The target is the acyl carrier protein of Corticibacter populi: MTHEQQIRLIAAETMGVPVSEVSDDTQITDWRHMTIINDETCIALQINISASDAAQCRTVGDYIALVRGKR

The starting binder is a nanobody: DVQLVESGGGSVQAGGSLRLSCAASGRTSGIHIMAWFRQAPGKEREFVVAIHRIVGAASYADSVKGRFTISVDNAKDTVYLQMNSLKPEDTAVYYCAARDPFGGNVGEYDYWGLGTQVTVSS

Predicted starting complex, target first:
């Protein structure tokens, strides 16, 4: 499972939607969801992304791009 | 309303192996992250390993990489810690922990077991 696939699955589980409905344009409008998605992604990928950096993302695609830009 | 029960602790000689279990019960459906921590006498509790139960990915402390392996049986809501090549410095009480981000603060472990003793003699 790629990092992108893992992020989409984490996002889907957090937002309560099927992973098949998650695209790069999918919006993360609930700030608590963005916080949870970042926390779980950091554990799953063994990376560190600050809550403030994650909070700047508006879509799943924004978040995937943020993750890719981290070392 | 999640309970965590550890088992499998004991005494072994250096170089030996032990397998710990942590059985979760209660409202477990929202529990994605489970972890092991340990605390040796006179030391602060330290992180050992966490697993994301949905994606199956794990993060290990550097001190245990290559020697410890976490796994999960989601049908039983149980995580396992296989501890190989044990050293005297692995001696500690091992605690199972779980995160409930919707019920608590994100990034904190909200549920803890009572712990299981692991003793590694030289």
């Amino acid at each position: 499972m790629t990092h992108e696939q893992q992020i989409r699955l984490i996002a889907a589980e957090t937002m309560g939607v099927p992973v098949s409905e998650v695209s790069d344009d999918t919006q993360i409008t609930d700030w608590r969801h963005m916080t949870i998605i970042n926390d779980e992604t950091c554990i799953a990928l063994q990376i560190n992304i600050s809550a403030s950096d994650a909070a700047q993302c508006r879509t799943v695609g924004d978040y995937i791009a943020l993750v890719r830009g981290k070392r | 309303d999640v309970q965590l029960v550890e088992s499998g602790g004991g005494s072994v000689q250096a170089g030996g192996s032990l397998r710990l279990s942590c059985a979760a019960s209660g409202r477990t459906s929202g529990i994605h992250i489970m972890a092991w921590f340990r605390q040796a006498p006179g030391k602060e509790r330290e992180f050992v390993v966490a697993i994301h139960r949905i994606v199956g990915a794990a993060s290990y402390a550097d001190s245990v990489k290559g020697r410890f392996t976490i796994s999960v049986d989601n049908a039983k809501d149980t995580v396992y810690l296989q501890m190989n090549s044990l050293k005297p410095e692995d001696t500690a009480v091992y605690y199972c922990a779980a995160r409930d981000p919707f019920g608590g603060n994100v990034g904190e472990y909200d549920y803890w077991g009572l712990g299981t003793q692991v003793t590694v003699s030289s």

Residues are numbered sequentially along each chain, not by an antibody scheme. The site is mostly helical, with acidic residues (Glu13, Asp39, Glu40) among nonpolar ones (Leu9, Ile10, Ile36, Ile43, Ala44). All three of the binder's CDR loops touch it. Every structure and binding outcome here is a prediction, with no experiment behind it. Each step mutates the baseline, the best design so far.

## Step 1: positions 32 and 99

The binder bearing lysine in place of His32 and histidine in place of Arg99 is predicted to underperform the baseline. In CDR1, Lys32 trades a hydrogen bond to target Glu40 for salt bridges to Glu13 and Glu40. In CDR3, His99 replaces a salt bridge to target Asp39 with a hydrogen bond, and rests against Ile43. The binder also shifts. Losing that salt bridge may outweigh the gains, but the mutations cannot be judged separately.

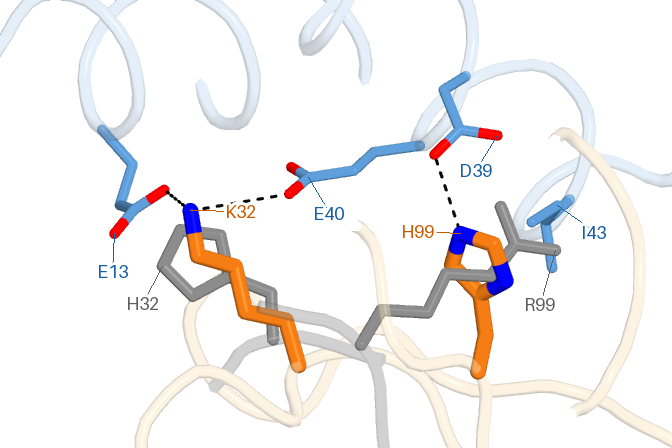
Binder Lys32 and His99 with target Glu13, Asp39, Glu40 and Ile43, with old side chains gray, new ones orange and target residues blue. Here and below, any dashes link polar atoms that lie close in one sampled model; a bond that most other predictions lack is treated as absent in the text.

## Step 2: position 32

For arginine in place of His32, the computed verdict is an improved binder. Histidine touches only target Glu40. Arginine forms a salt bridge with it, lies against Glu13 and hydrogen-bonds to Thr14. A long, positive side chain seems well suited to these two glutamates. Arg32 joins the baseline.

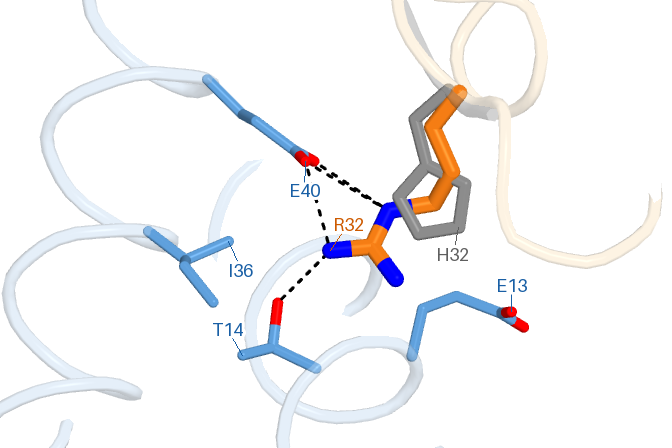
Arginine replacing binder His32, with target Glu13, Thr14, Ile36 and Glu40.

## Step 3: positions 52 and 57

Consider threonine in place of His52 and phenylalanine in place of Ala57, both in CDR2. Predicted affinity rises. Thr52 gives up histidine's hydrogen bond to target Glu40 and contact with Ile10, and sits against Glu40 and Ile43. Ala57 reaches only target Ala44, whereas Phe57 also covers Met1, Gln6, Leu9 and Ile10.

The binder shifts, and its Arg32 leaves target Thr14, touches Ile36 and forms salt bridges to both glutamates. Burying more nonpolar surface plausibly helps, though neither mutation is tested alone. Both are kept.

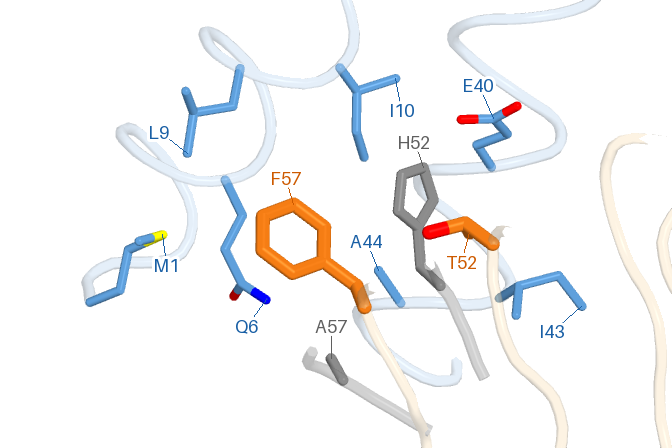
Binder Thr52 and Phe57 with target Met1, Gln6, Leu9, Ile10, Glu40, Ile43 and Ala44.

## Step 4: positions 52 and 106

With asparagine in place of Thr52 and serine in place of Val106, the binder is expected to fall short of the baseline. Asn52 hydrogen-bonds to target Glu40 but loses threonine's packing on Glu40 and Ile43. In CDR3, Val106 rests on target Cys42, while serine finds no stable partner. The new bond apparently does not repay the lost packing.

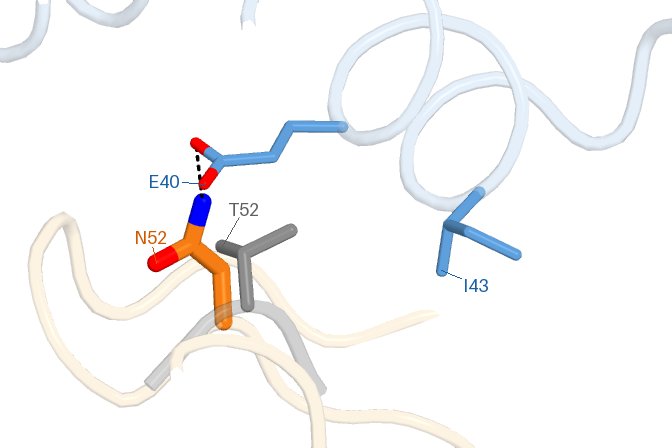
Asparagine replacing binder Thr52, with target Glu40 and Ile43.

## Step 5: position 109

Arginine in place of Tyr109, in CDR3, gives a severely impaired binder in the prediction. Tyrosine only grazes target Ile43, and arginine makes no lasting contact. Binder Arg99 also loses its packing on target Asp39. These small changes do not explain so large a drop.

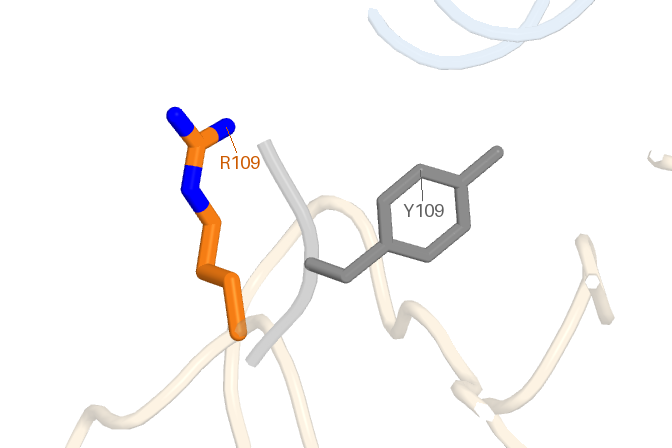
Arginine replacing binder Tyr109, with the old binder laid onto the new pose and no target residue near enough to draw.

## Step 6: positions 32, 33 and 102

Take glycine in place of Arg32, leucine in place of Ile33 and valine in place of Phe102. Predicted affinity falls steeply, and no reliable binding orientation emerges. In the baseline, Ile33 lies against target Asp39, Glu40 and Ile43, while Phe102 in CDR3 covers target Trp31, Arg32, Thr35 and Ile36. Glycine cannot make the binder's two salt bridges at position 32, but any of the mutations could contribute.

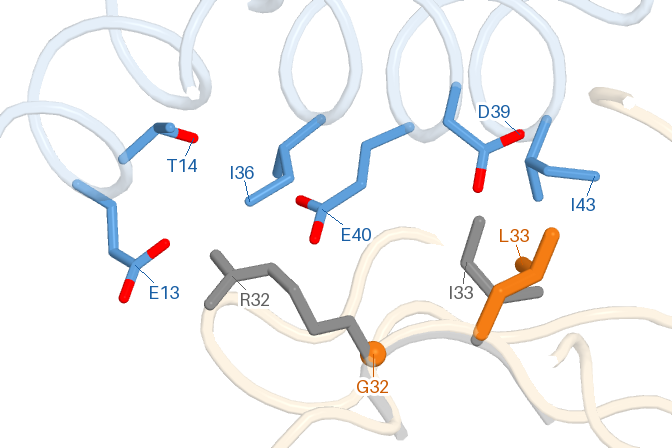
Binder Gly32 and Leu33, laid onto the earlier design's pose, with target Glu13, Thr14, Ile36, Asp39, Glu40 and Ile43.

## Step 7: position 59

The binder bearing aspartate in place of Ser59, in CDR2, is predicted to do far worse than the baseline. Both residues touch target Gln46, but only serine hydrogen-bonds to the backbone of Ile43. Binder Tyr60 also loses its backbone hydrogen bond to Gln46. A likely reason is that a hydroxyl can donate to a backbone carbonyl, while a carboxylate cannot.

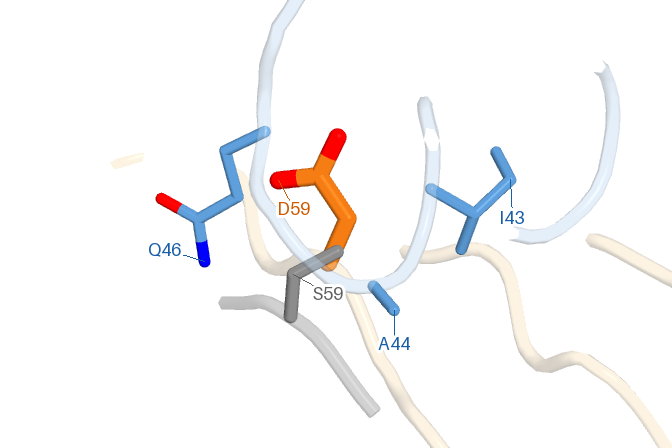
Aspartate replacing binder Ser59, with target Ile43, Ala44 and Gln46.

## Step 8: positions 32, 57 and 109

For glycine in place of both Arg32 and Phe57, with tryptophan in place of Tyr109, the computed verdict is a much poorer binder. It has no dependable placement on the target. The glycines remove the salt bridges to target Glu13 and Glu40 and the ring covering Leu9 and Ile10, which probably matters. Tryptophan's own effect is unknown.

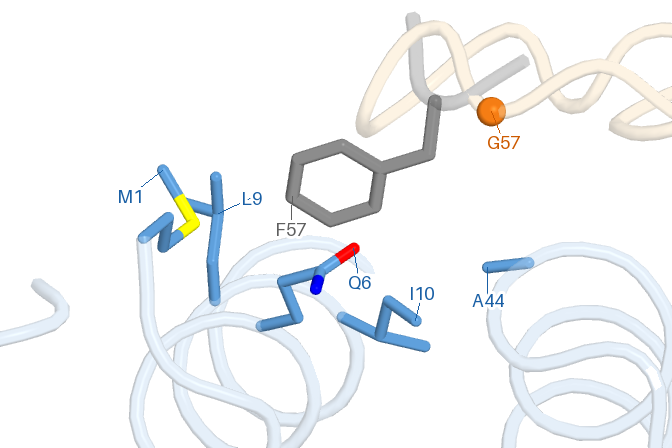
Glycine replacing binder Phe57, with target Met1, Gln6, Leu9, Ile10 and Ala44.

## Step 9: position 32

Consider tyrosine in place of Arg32. Modelled affinity drops sharply. The ring keeps contact with target Ile36 but loses both salt bridges. Binder Thr52 and Ile54 gain contacts with target Glu40, without rescuing the design. Bulk seems no substitute for charge here.

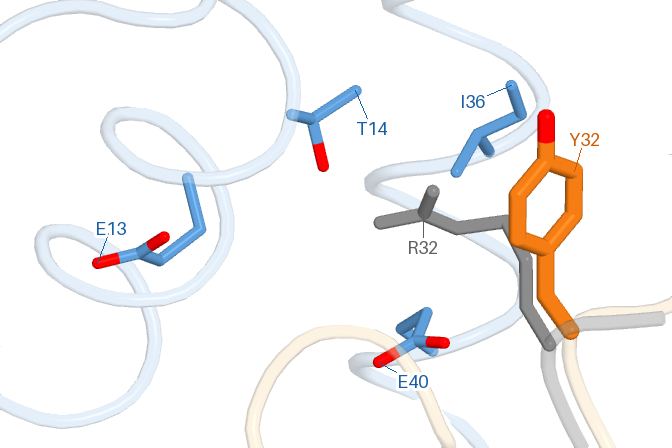
Tyrosine replacing binder Arg32, with target Glu13, Thr14, Ile36 and Glu40.

## Step 10: positions 57 and 102

With methionine in place of Phe57 and glutamine in place of Phe102, the binder is predicted to trail the baseline badly. Met57 retains only target Ala44 from the ring's broad footprint. Gln102 merely brushes target Glu13, Thr14 and Ile36. The binder shifts, and its Arg32 loses the salt bridge to Glu13. Weaker packing at both positions is a plausible cause.

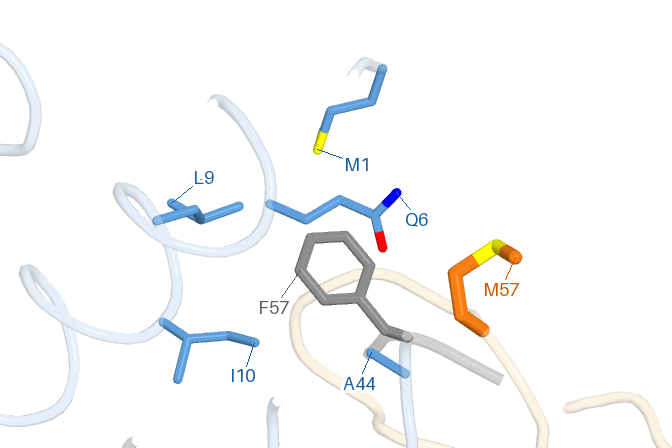
Methionine replacing binder Phe57, with target Met1, Gln6, Leu9, Ile10 and Ala44.

## Step 11: positions 50 and 99

Leucine in place of Ala50 and valine in place of Arg99 yield a greatly impaired binder by prediction, with no trustworthy pose. Ala50 in CDR2 already touches target Ile43, so leucine may crowd it. Valine cannot replace arginine's salt bridge to target Asp39. Either could be responsible.

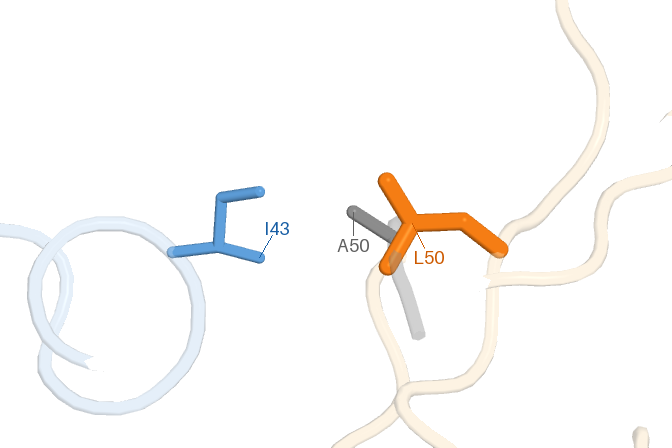
Leucine replacing binder Ala50, with target Ile43.

## Step 12: positions 33 and 102

Take tyrosine in place of both Ile33 and Phe102. Expected affinity is much lower, and the complex cannot be modelled with confidence. A ring at 33 may not fit where isoleucine meets target Asp39, Glu40 and Ile43. The added hydroxyl at 102 may sit poorly by target Trp31 and Ile36. Both remain conjectures.

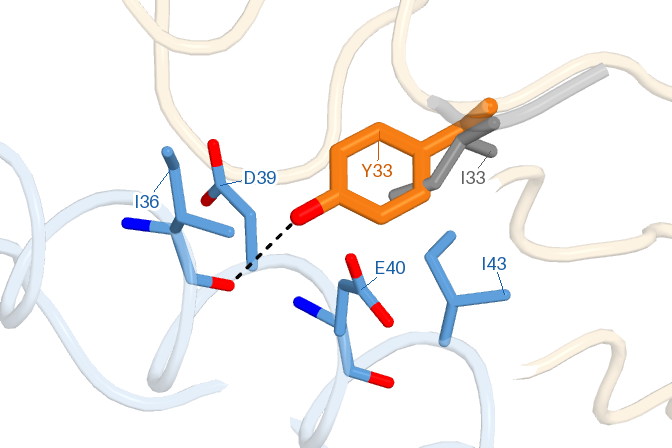
Tyrosine replacing binder Ile33, with target Ile36, Asp39, Glu40 and Ile43.

## Step 13: position 32

The binder bearing asparagine in place of Arg32 is predicted to underperform the baseline by a wide margin. Short and neutral, asparagine only skims target Ile36 and Glu40, and both salt bridges vanish. Polarity alone appears insufficient.

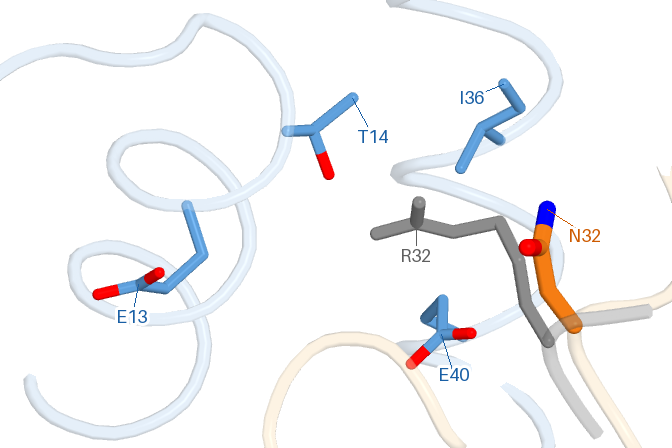
Asparagine replacing binder Arg32, with target Glu13, Thr14, Ile36 and Glu40.

## Step 14: position 32

For glutamine in place of Arg32, the computed verdict is a far weaker binder. Although longer than asparagine, it makes only faint contact with target Glu40 and no salt bridge. Binder Ser59 also loses its hydrogen bond to target Ile43. All three neutral single replacements thus suggest that arginine's charge and reach matter.

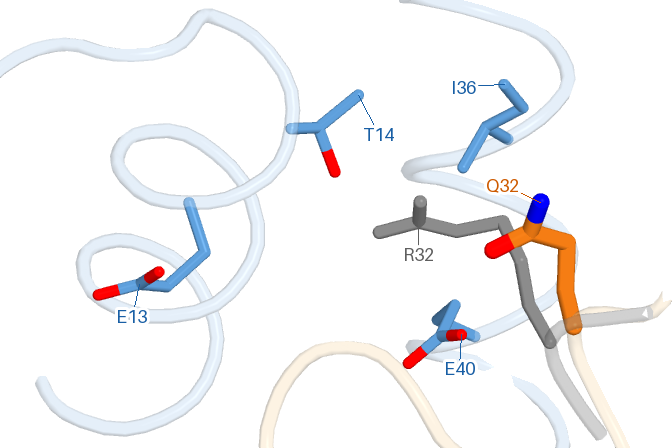
Glutamine replacing binder Arg32, with target Glu13, Thr14, Ile36 and Glu40.

## Step 15: position 102

Consider aspartate in place of Phe102. Predicted affinity falls a long way. Phenylalanine's packing on target Trp31, Arg32, Thr35 and Ile36 disappears, and aspartate finds no steady partner, not even that arginine. The patch seems to reward nonpolar coverage more than an opposite charge.

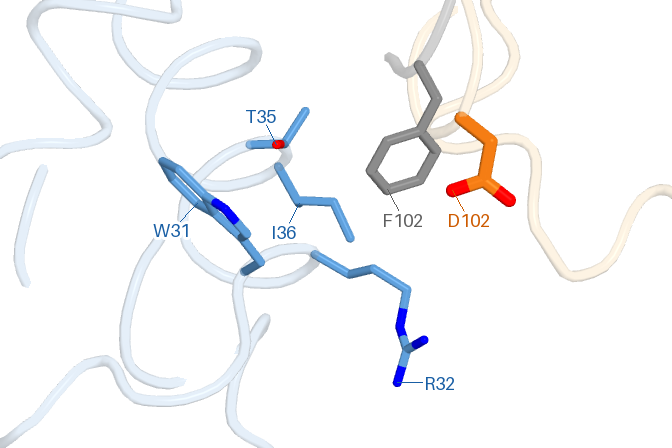
Aspartate replacing binder Phe102, with target Trp31, Arg32, Thr35 and Ile36.

## Step 16: positions 54, 102 and 104

The binder bearing tyrosine in place of Ile54, leucine in place of Phe102 and phenylalanine in place of Gly104 is predicted to outperform the baseline. Tyr54 in CDR2 touches target Glu13, as isoleucine does. Leu102 covers the same patch as the ring, so aromaticity seems unnecessary there. Position 104 in CDR3 has no stable contact before or after.

Binder Val55 gains contact with target Leu9, and Arg99 loses packing on Asp39 while keeping its salt bridge. The contacts do not clearly explain the gain, and no single mutation earns the credit. All three are kept.

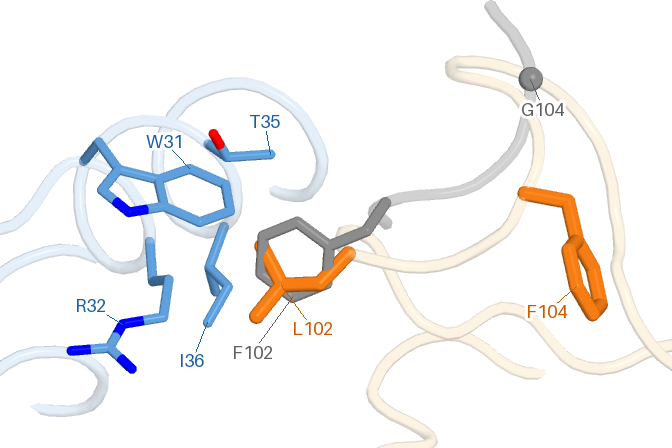
Binder Leu102 and Phe104 with target Trp31, Arg32, Thr35 and Ile36.

## Step 17: positions 54 and 102

Leucine in place of Tyr54 and arginine in place of Leu102 make a much poorer binder in the prediction. Leu54 still touches target Glu13, but Arg102 only grazes Trp31 and Thr35, and binder Val55 leaves target Leu9. Putting a charge on a packing surface, near the target's own Arg32, is the likelier problem, though it is not isolated.

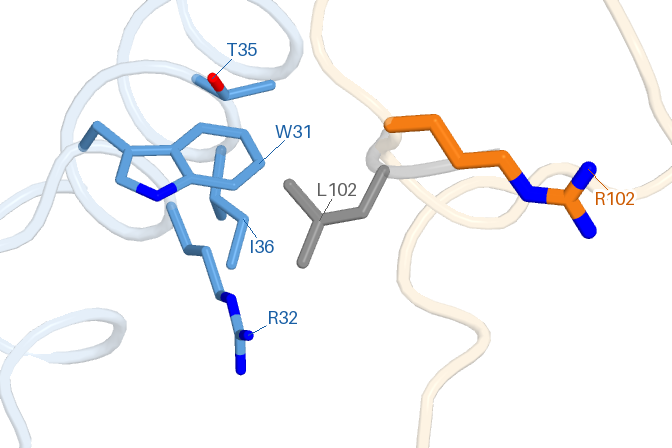
Arginine replacing binder Leu102, with target Trp31, Arg32, Thr35 and Ile36.

## What the target wants

The best design comes from step 16 and carries Arg32, Thr52, Tyr54, Phe57, Leu102 and Phe104. It is predicted to bind far better than the starting nanobody, with a confidently modelled interface.

Its sequence is: DVQLVESGGGSVQAGGSLRLSCAASGRTSGIRIMAWFRQAPGKEREFVVAITRYVGFASYADSVKGRFTISVDNAKDTVYLQMNSLKPEDTAVYYCAARDPLGFNVGEYDYWGLGTQVTVSS

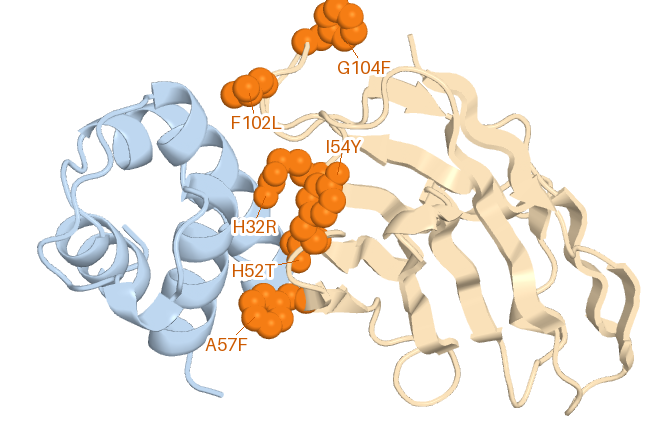
The final complex, with the target pale blue, the binder pale orange and side chains that differ from the start as orange spheres.

The predictions favor arginine at binder position 32, bridging target Glu13 and Glu40, and a small hydrogen-bond donor, serine, at 59 for the backbone of target Ile43. They favor a sizeable nonpolar side chain at 102, leucine or phenylalanine, over target Trp31, Arg32, Thr35 and Ile36.

On evidence from combined mutations only, they also favor binder Phe57 over target Leu9 and Ile10, Arg99 paired with target Asp39, and Ile33 and Thr52 packed against target Glu40 and Ile43. The individual value of binder Tyr54 and Phe104 is unresolved.

In the binder, the predictions argue against neutral residues at 32, aspartate at 59, polar or charged residues at 102, and arginine at 109, despite how little that position touches the target.